# Side-chain replacements in an antibody Fv directed at an AsnC/Lrp ligand-binding domain

The binder covered a largely polar patch of helix and adjoining loops on an AsnC/Lrp transcription regulator ligand-binding domain-containing protein from Nitrososphaerota. All structures and binding effects described here were predicted by computation, not measured.

Target sequence: MPTAYVMIACDYGQEEQVLEELKAIDRVIEARGTEGHYDIVAEIESKTIDEINTTVSEKIRRIDGVRSTLILLAQC

Starting Fv: VH: EVQLLESGGGLVQPGGSLRLSCAASGFDIGYQTMSWVRQAPGKGLEWVSAIDGKEDGIYYADSVKGRFTISRDNSKNTLYLQMNSLRAEDTAVYYCAKAMSLLLAFFFWGQGTLVTVSS VL: DIQMTQSPSSLSASVGDRVTITCRASQSIDSYLNWYQQKPGKAPKLLIYAAKKLKSGVPSRFSGSGSGTDFTLTISSLQPEDFATYYCQQSYDNTWTFGQGTKVEIK

A model of the two together, with the target as the first chain:
């Protein structure tokens, strides 16, 4: 199954709530805080790459406090 | 650290008006789903009003519709509840809450401010 | 509005008991059901969201189950600090209705 790592930058003070909301998304396997330009990395596994993109655009990016995302597709 | 601090509660006569404030710190209040929830003394929780973080949807419980107005001022990082035509049954502790955007669960709560409506 | 009915209104139990609280919605709310704990004089705090997901930091003795209209909060082994009132709340629509609460008293 395709896997991606999504780097997530959060608005000021939103990291804890965004992290919790990410864990509630069915296709999100794990989410962890990071340091640097991005605040969170989420591991997503789905049946297709299109489903990964839809999860990011329709769920992750709709979370209040998500400023930007970067999708890194894992190589098989 | 996220904090929500309500203020502006007090004693008011029936028919009177009062404005509650909820000062937010540790995050920017703009584009956040925020809510007021009240609890009459010795009673359960009652949702009052919410302002949607995206698209600025504004919602009221039927019991307060037409009398209460929710708003926010991003420059002051503050949520407001304007309460008009107050009734004895509006007596309660009023909580400010920040909701999770996808699940709309109230994730952060303030400590509350007491509003007493009596002659 | 979607009405939320909790049962029982109150209960007494001993430390170590299994406690079950139910919540019924007047229409299907899928899994958009949240549980809160409130201790006297304190603001509520979120325990469970999406019917069965534990908020980070909540002890594993708490669990949630159900979907549609019937939901259950379970405390597998009641502790002295679990004395509180518990509320369910639907987040399916834009009315955010709470149940009337269940007071849990320690014998």
């Amino acid at each position: 199954m395709p896997t991606a790592y999504v780097m997530i930058a959060c608005d000021y003070g939103q990291e804890e709530q965004v992290l919790e909301e990410l864990k509630a998304i069915d296709r999100v396997i794990e989410a962890r805080g990071t340091e640097g330009h991005y605040d969170i990395v989420a591991e997503i596994e789905s049946k297709t790459i299109d489903e990964i993109n839809t999860t990011v655009s329709e769920k992750i990016r709709r979370i209040d406090g998500v400023r930007s995302t970067l999708i890194l597709l894992a190589q098989c | 650290e996220v904090q929500l601090l309500e203020s502006g509660g007090g004693l008011v006569q029936p028919g009177g008006s009062l404005r509650l404030s909820c000062a937010a710190s540790g995050f920017d209040i703009g584009y956040q789903t925020m809510s007021w929830v009240r609890q009459a003394p010795g009673k359960g929780l009652e949702w009052v009003s919410a302002i949607d973080g995206k698209e600025d949807g504004i919602y009221y419980a039927d019991s307060v519709k037409g009398r209460f107005t929710i708003s926010r001022d991003n420059s002051k990082n503050t949520l407001y509840l304007q309460m008009n035509s107050l009734r004895a049954e509006d007596t309660a502790v009023y909580y400010c809450a920040k909701a999770m955007s996808l699940l709309l669960a109230f994730f952060f709560w303030g400590q509350g401010t007491l509003v007493t409506v009596s002659s | 509005d979607i009405q939320m009915t909790q049962s029982p209104s109150s209960l007494s139990a001993s430390v170590g008991d299994r406690v079950t609280i139910t919540c019924r919605a007047s229409q299907s709310i899928d899994s958009y059901l949240n549980w809160y704990q409130q201790k006297p004089g304190k603001a509520p705090k979120l325990l469970i969201y999406a019917a069965k997901k534990l908020k980070s930091g909540v002890p594993s003795r708490f669990s949630g189950s159900g979907s549609g209209t019937d939901f259950t909060l379970t405390i597998s082994s009641l502790q002295p600090e679990d004395f509180a009132t518990y509320y369910c709340q639907q987040s399916y629509d834009n009315t955010w209705t709470f149940g009337q609460g269940t007071k849990v008293e320690i014998k």

Numbering is sequential along each chain. Binder residues are marked HC (heavy chain) or LC (light chain), and unmarked residues belong to the target.

In the starting model, CDR-H3 lay along the helix bearing Gln17, Glu20 and Glu21 and reached the loop residues Ile25, Ile63 and Asp64. CDR-H1 met Gly13 and Asp64, while the light chain covered Glu20 and Ala24. Each trial was made from, and compared with, the best design so far, called the working design.

## Trial 1

HC L102F with LC K55V ranked worse and was discarded. HC Leu102, in CDR-H3, had rested against Ile25 and Ile63 while its backbone hydrogen-bonded to Glu21, and LC Lys55 had grazed Glu20. The variant could not be placed reliably on the target. Crowding by the ring or loss of a positive charge near Glu20 may have been responsible.

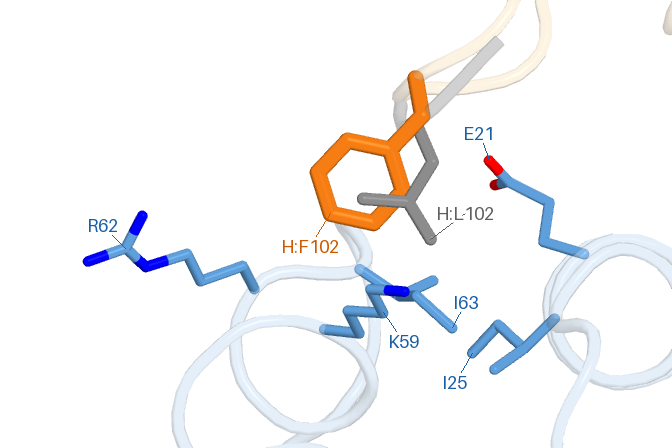
HC L102F near Glu21, Ile25 and Ile63, with the old side chain gray, the new one orange and target residues blue. The close-ups each come from a single predicted structure, whose polar contacts are dashed; the text follows the consensus of the predictions, so the two can differ.

## Trial 2

The pair HC F27H and HC L102S was predicted to be harmful and was dropped. HC Phe27 of CDR-H1 had lain against Gly13, and HC Leu102 against Ile25 and Ile63. No dependable complex emerged, but both replacements made a nonpolar contact residue more polar, which may have weakened the packing.

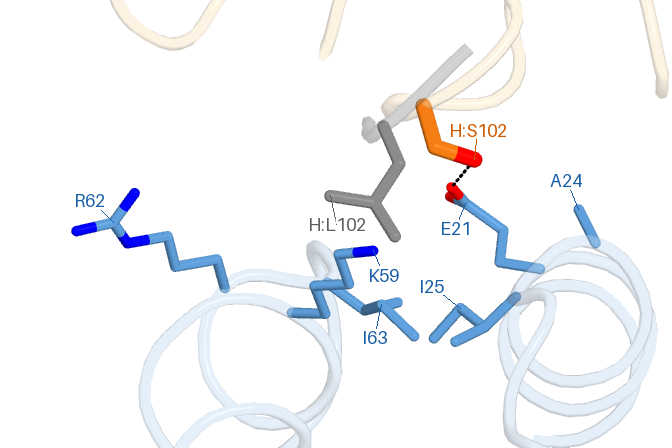
HC L102S with Glu21, Ala24, Ile25 and Ile63.

## Trial 3

With HC L102M and HC F107R, the modelled interface deteriorated, and neither was kept. Methionine is nonpolar but more flexible than leucine. Arginine might have complemented the acidic helix, yet it removed a CDR-H3 ring that had covered Glu16, Gln17 and Glu20. The binding arrangement became uncertain, and the two effects could not be separated.

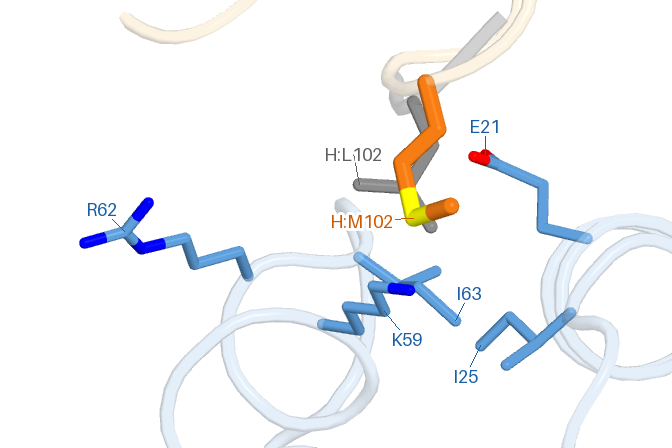
HC L102M beside Glu21, Ile25 and Ile63.

## Trial 4

HC Q32L, HC M100Y and LC S56Y together ranked worse and were set aside. HC Gln32 had brushed Gln14, Asp64 and Gly65, HC Met100 had lain against Glu20 and Glu21, and LC Ser56 had hydrogen-bonded to Glu20. The new contacts could not be established, though two bulky rings may have crowded the helix.

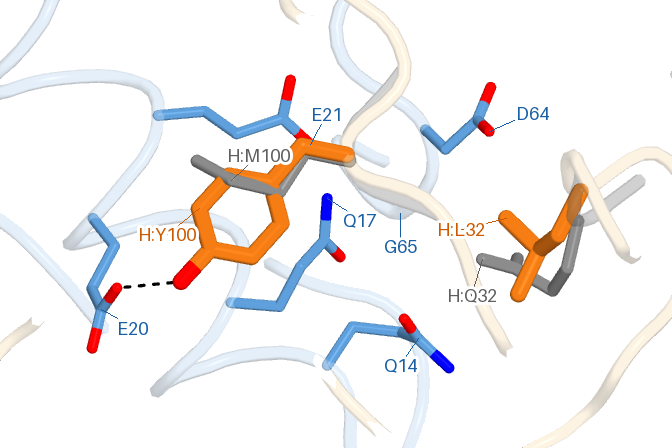
HC M100Y and HC Q32L with Gln14, Gln17, Glu20, Glu21 and Asp64.

## Trial 5

HC Q32T was predicted to be helpful and entered the working design. Where the CDR-H1 glutamine had only skimmed the target, threonine formed a hydrogen bond to Gln14. Its short side chain probably held a polar group in place more readily. The gain came despite the loss of packing between HC Phe108 and Glu16.

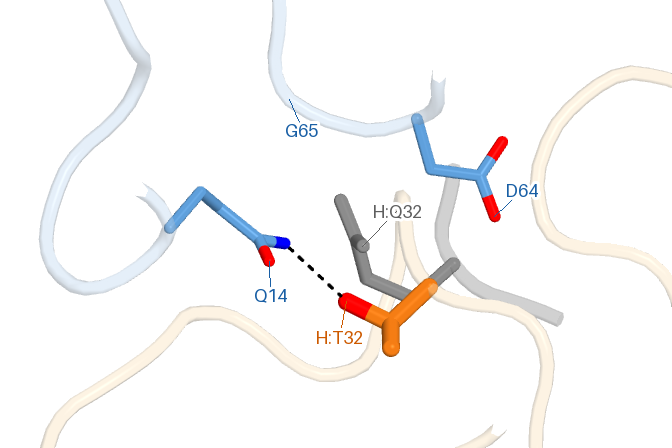
HC Q32T near Gln14, Asp64 and Gly65.

## Trial 6

Combining HC F27Y with HC K98T ranked far worse, so the working design stood. The first added a hydroxyl to the ring over Gly13. The second removed the CDR-H3 lysine that had hydrogen-bonded to Gln14 and Gln17. Threonine was probably too short to do the same, although no trustworthy complex was available to show this.

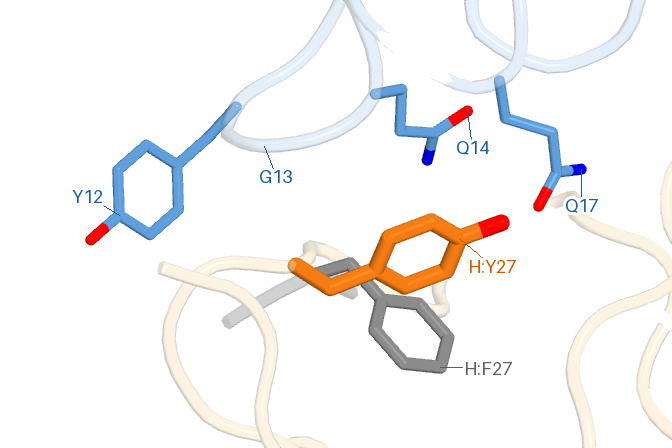
HC F27Y with Tyr12, Gly13, Gln14 and Gln17.

## Trial 7

HC G26Y was predicted to be harmless, but brought no advantage and was not retained. Like the glycine, the tyrosine made only glancing contact with Tyr12 and Gly13. This edge of CDR-H1 apparently had room for a ring but offered it little to grip.

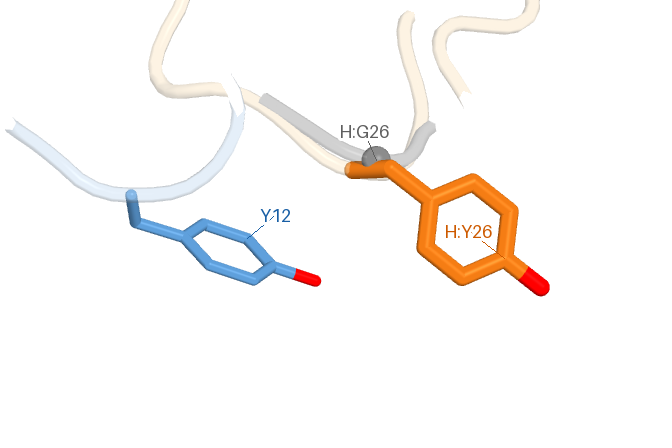
HC G26Y beside Tyr12.

## Trial 8

The modelled interface deteriorated with HC L102I, which was rejected. Isoleucine preserved the backbone hydrogen bond to Glu21 and the packing against Ile63, but lost Ile25. The two isomers differ in where they branch, so leucine's shape, beyond its nonpolar character, seemed to suit this site.

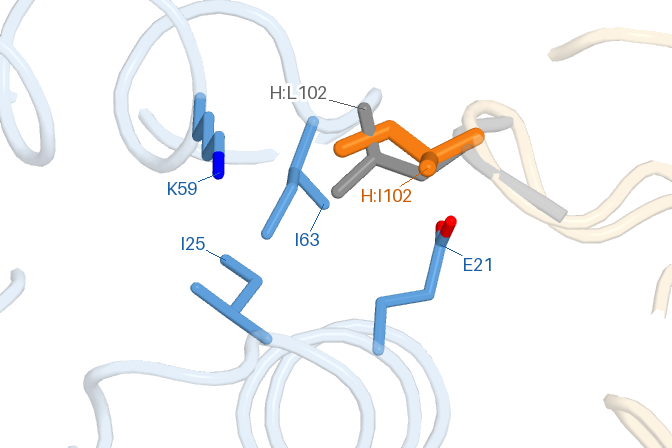
HC L102I with Glu21, Ile25, Lys59 and Ile63.

## Trial 9

HC Y31F ranked about the same and was not adopted. The CDR-H1 tyrosine had lightly touched Asp64 and Gly65, and phenylalanine brushed only Asp64. The hydroxyl therefore appeared to contribute little.

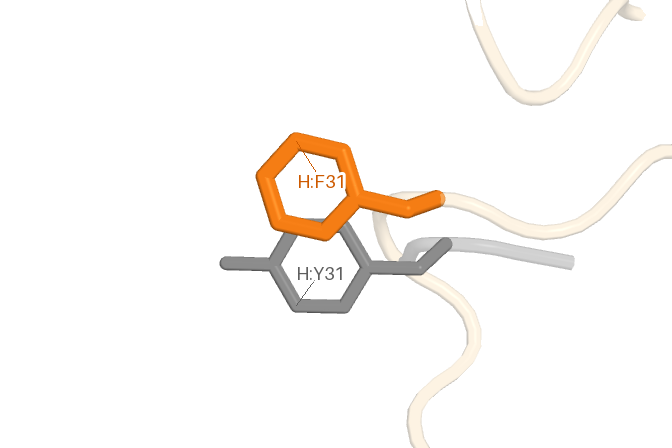
HC Y31F, with no target residue close enough to be drawn.

## Trial 10

HC G26A together with HC Y31D was predicted to be very harmful, and both were discarded. The original residues had made only marginal contacts, and the variant had no reliable placement. Since HC position 26 had accepted tyrosine, alanine's bulk was an unlikely cause. Repulsion between HC Asp31 and Asp64 was plausible but was not tested alone.

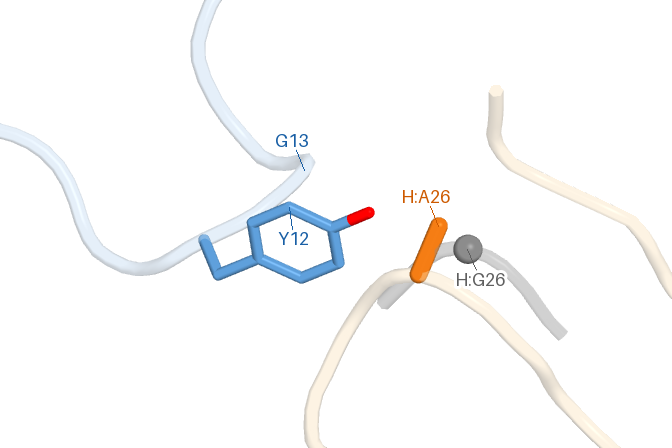
HC G26A near Tyr12 and Gly13.

## Trial 11

HC Y31G and LC K53H ranked better, and both were carried forward. HC Gly31 still grazed Asp64, while LC His53, in CDR-L2, rested against Ala24 as the lysine had. These nearly unchanged contacts did not explain the gain, and neither replacement could be credited separately.

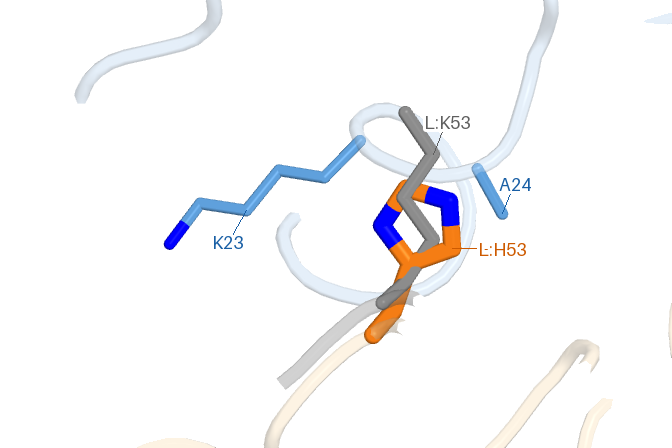
LC K53H beside Lys23 and Ala24.

## Trial 12

HC D56G ranked worse and was dropped. Neither residue at this CDR-H2 position made lasting contact with the target. Elsewhere, HC Met100 gained packing against Gln17, while HC Leu102 lost Ile25. A more flexible loop may have shifted the fit indirectly, costing the same contact that had been lost in trial 8.

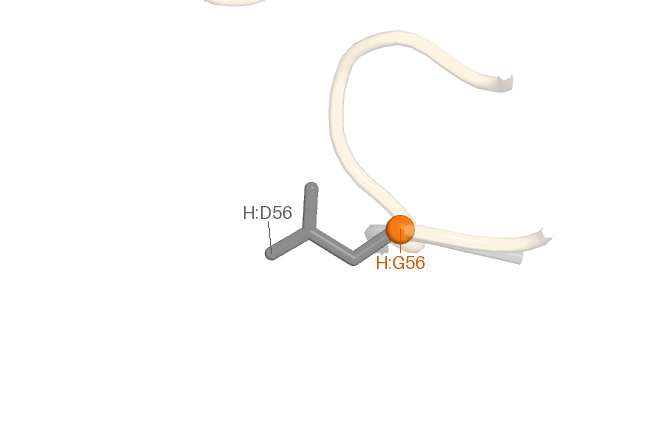
HC D56G, with no target residue near enough to be shown.

## Trial 13

Under HC G26P and LC Y49W, the modelled interface deteriorated sharply, and neither was kept. The framework residue LC Tyr49 had hydrogen-bonded to Glu20 and lain against Glu20 and Ala24. Tryptophan is larger and lacks the hydroxyl, while proline restricts the backbone at the edge of CDR-H1. Either could explain why no convincing complex was obtained.

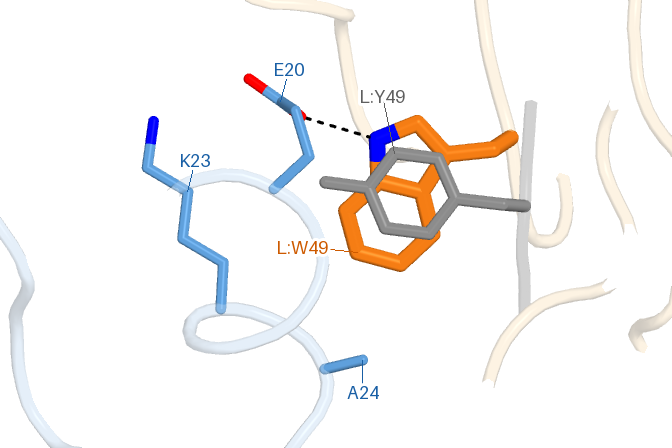
LC Y49W with Glu20, Lys23 and Ala24.

## Trial 14

HC G53F with HC L102F ranked far worse and was rejected. One ring replaced a CDR-H2 glycine that had skimmed Asp64, and the other replaced the leucine against Ile25 and Ile63. The complex was too uncertain to interpret. The echo of trial 1 cast suspicion on HC Phe102, although it was never tested alone.

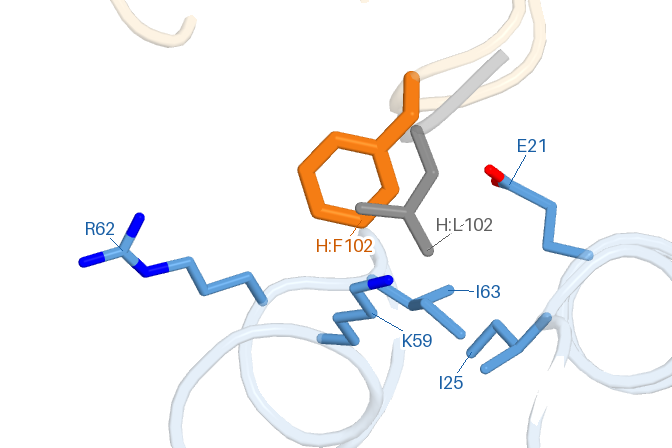
HC L102F near Glu21, Ile25, Arg62 and Ile63.

## Trial 15

The combination of HC K98S and HC M100R was predicted to be very harmful and was abandoned. Serine probably could not reach Gln14 and Gln17 as the lysine had, and arginine displaced the nonpolar side chain lying on Glu20 and Glu21. The Fv had no dependable position, so any attraction between arginine and the glutamates was apparently insufficient.

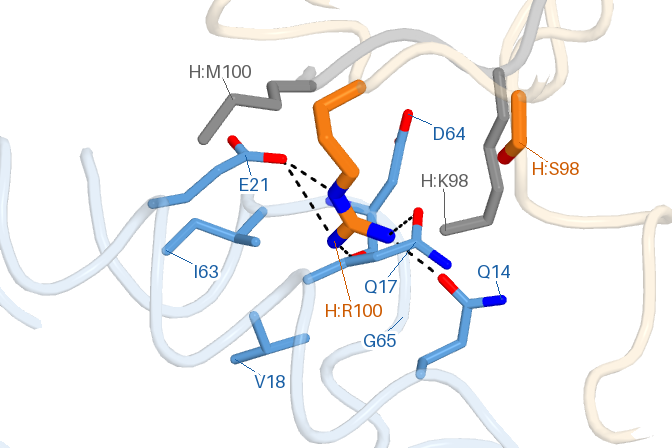
HC M100R and HC K98S with Gln14, Gln17, Glu21 and Asp64.

## Trial 16

HC G26D, HC T32D and HC A99I ranked far worse as a group and were not retained. They added two negative charges to CDR-H1, removed the threonine bonded to Gln14, and enlarged a CDR-H3 residue next to Gln17. Repulsion from the acidic surface or crowding was possible, but the new contacts could not be resolved.

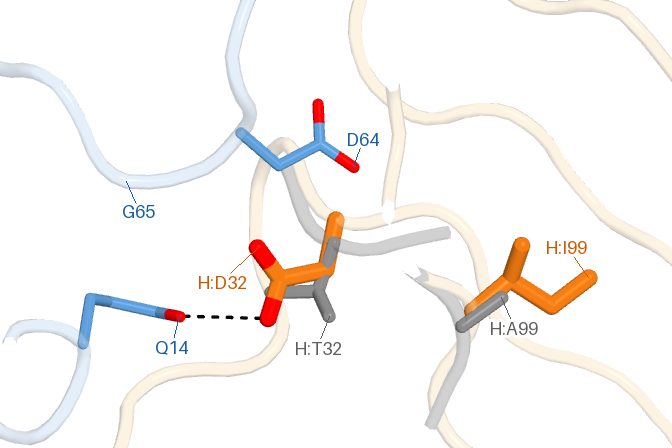
HC T32D and HC A99I near Gln14, Asp64 and Gly65.

## Trial 17

With HC L103T, LC S91G and LC T95L, the modelled interface improved, and all three joined the working design. HC Leu103 had pressed against Ala24, whereas threonine only brushed Glu21 and Ala24. The two CDR-L3 positions had no persistent target contact before or after. New packing of HC Lys54 against Arg62 and HC Met100 against Gln17 suggested that the loops had settled differently, though the responsible replacement was unknown.

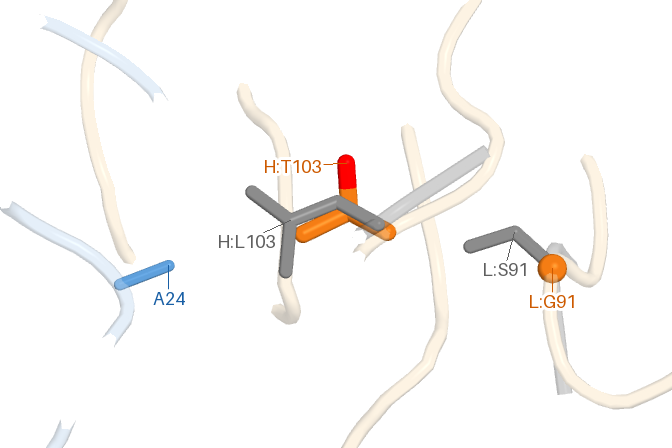
HC L103T and LC S91G, with Ala24.

## Trial 18

HC A99V and HC F107Y were jointly predicted to be helpful and were kept. HC Val99 preserved the backbone hydrogen bond to Gln17. HC Tyr107 gave up Glu16 but still covered Gln17 and Glu20, and added a hydrogen bond to Glu20, a natural partner for a hydroxyl. Elsewhere, the bond from HC Thr32 to Gln14 reappeared, while HC Lys54 lost its packing against Arg62 and LC Tyr49 lost a bond to Glu20. The tyrosine's new bond was a plausible contributor, but valine's share was not isolated.

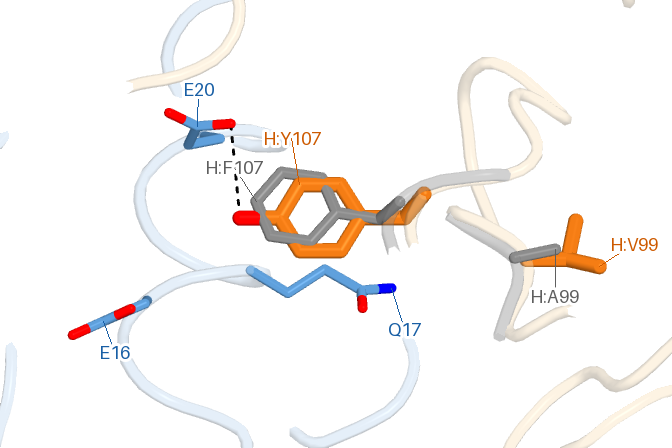
HC F107Y and HC A99V with Glu16, Gln17 and Glu20.

## The resulting design

The design from trial 18 was the best overall. It ranked far better than the start, and its interface was predicted with confidence. It carried HC Y31G, Q32T, A99V, L103T and F107Y, together with LC K53H, S91G and T95L.

Final Fv: VH: EVQLLESGGGLVQPGGSLRLSCAASGFDIGGTTMSWVRQAPGKGLEWVSAIDGKEDGIYYADSVKGRFTISRDNSKNTLYLQMNSLRAEDTAVYYCAKVMSLTLAFYFWGQGTLVTVSS VL: DIQMTQSPSSLSASVGDRVTITCRASQSIDSYLNWYQQKPGKAPKLLIYAAKHLKSGVPSRFSGSGSGTDFTLTISSLQPEDFATYYCQQGYDNLWTFGQGTKVEIK

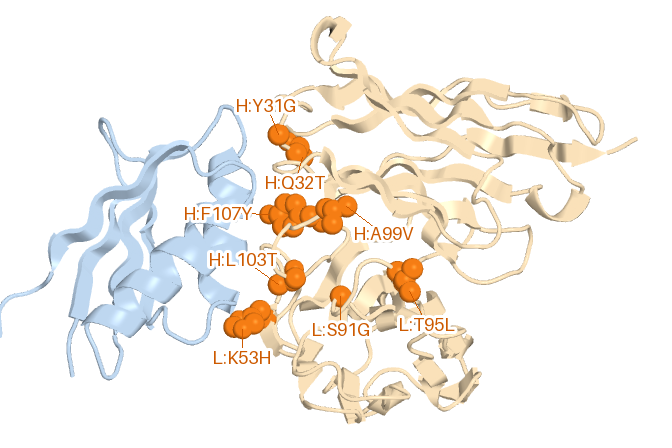
The whole final complex, with the target pale blue, the binder pale orange and side chains that differ from the start as orange spheres.

## What the predictions favored for this target

The favored interface centred on CDR-H3. HC Lys98 supplied a long hydrogen-bond donor for Gln14 and Gln17, HC Met100 a flexible nonpolar cover for the helix, and HC Ser101 a small polar link to Glu21 and Asp64. Leucine was preferred at HC 102, where it spanned Ile25 and Ile63. At HC 107, tyrosine combined packing with a hydrogen bond to Glu20.

Around this core, HC Thr32 and HC Thr33 offered short polar side chains to Gln14 and Asp64, and HC Phe27 covered Gly13. LC Tyr49, LC His53 and LC Ser56 enclosed Glu20 and Ala24.

Single replacements argued against isoleucine at HC 102 and glycine at HC 56, and showed no gain from tyrosine at HC 26 or phenylalanine at HC 31. Less certainly, because they were only tested in combinations, the predictions disfavored shortening HC Lys98, adding acidic residues to CDR-H1, placing arginine at HC 100 or 107, and introducing bulkier rings at HC 100, HC 102 or LC 49.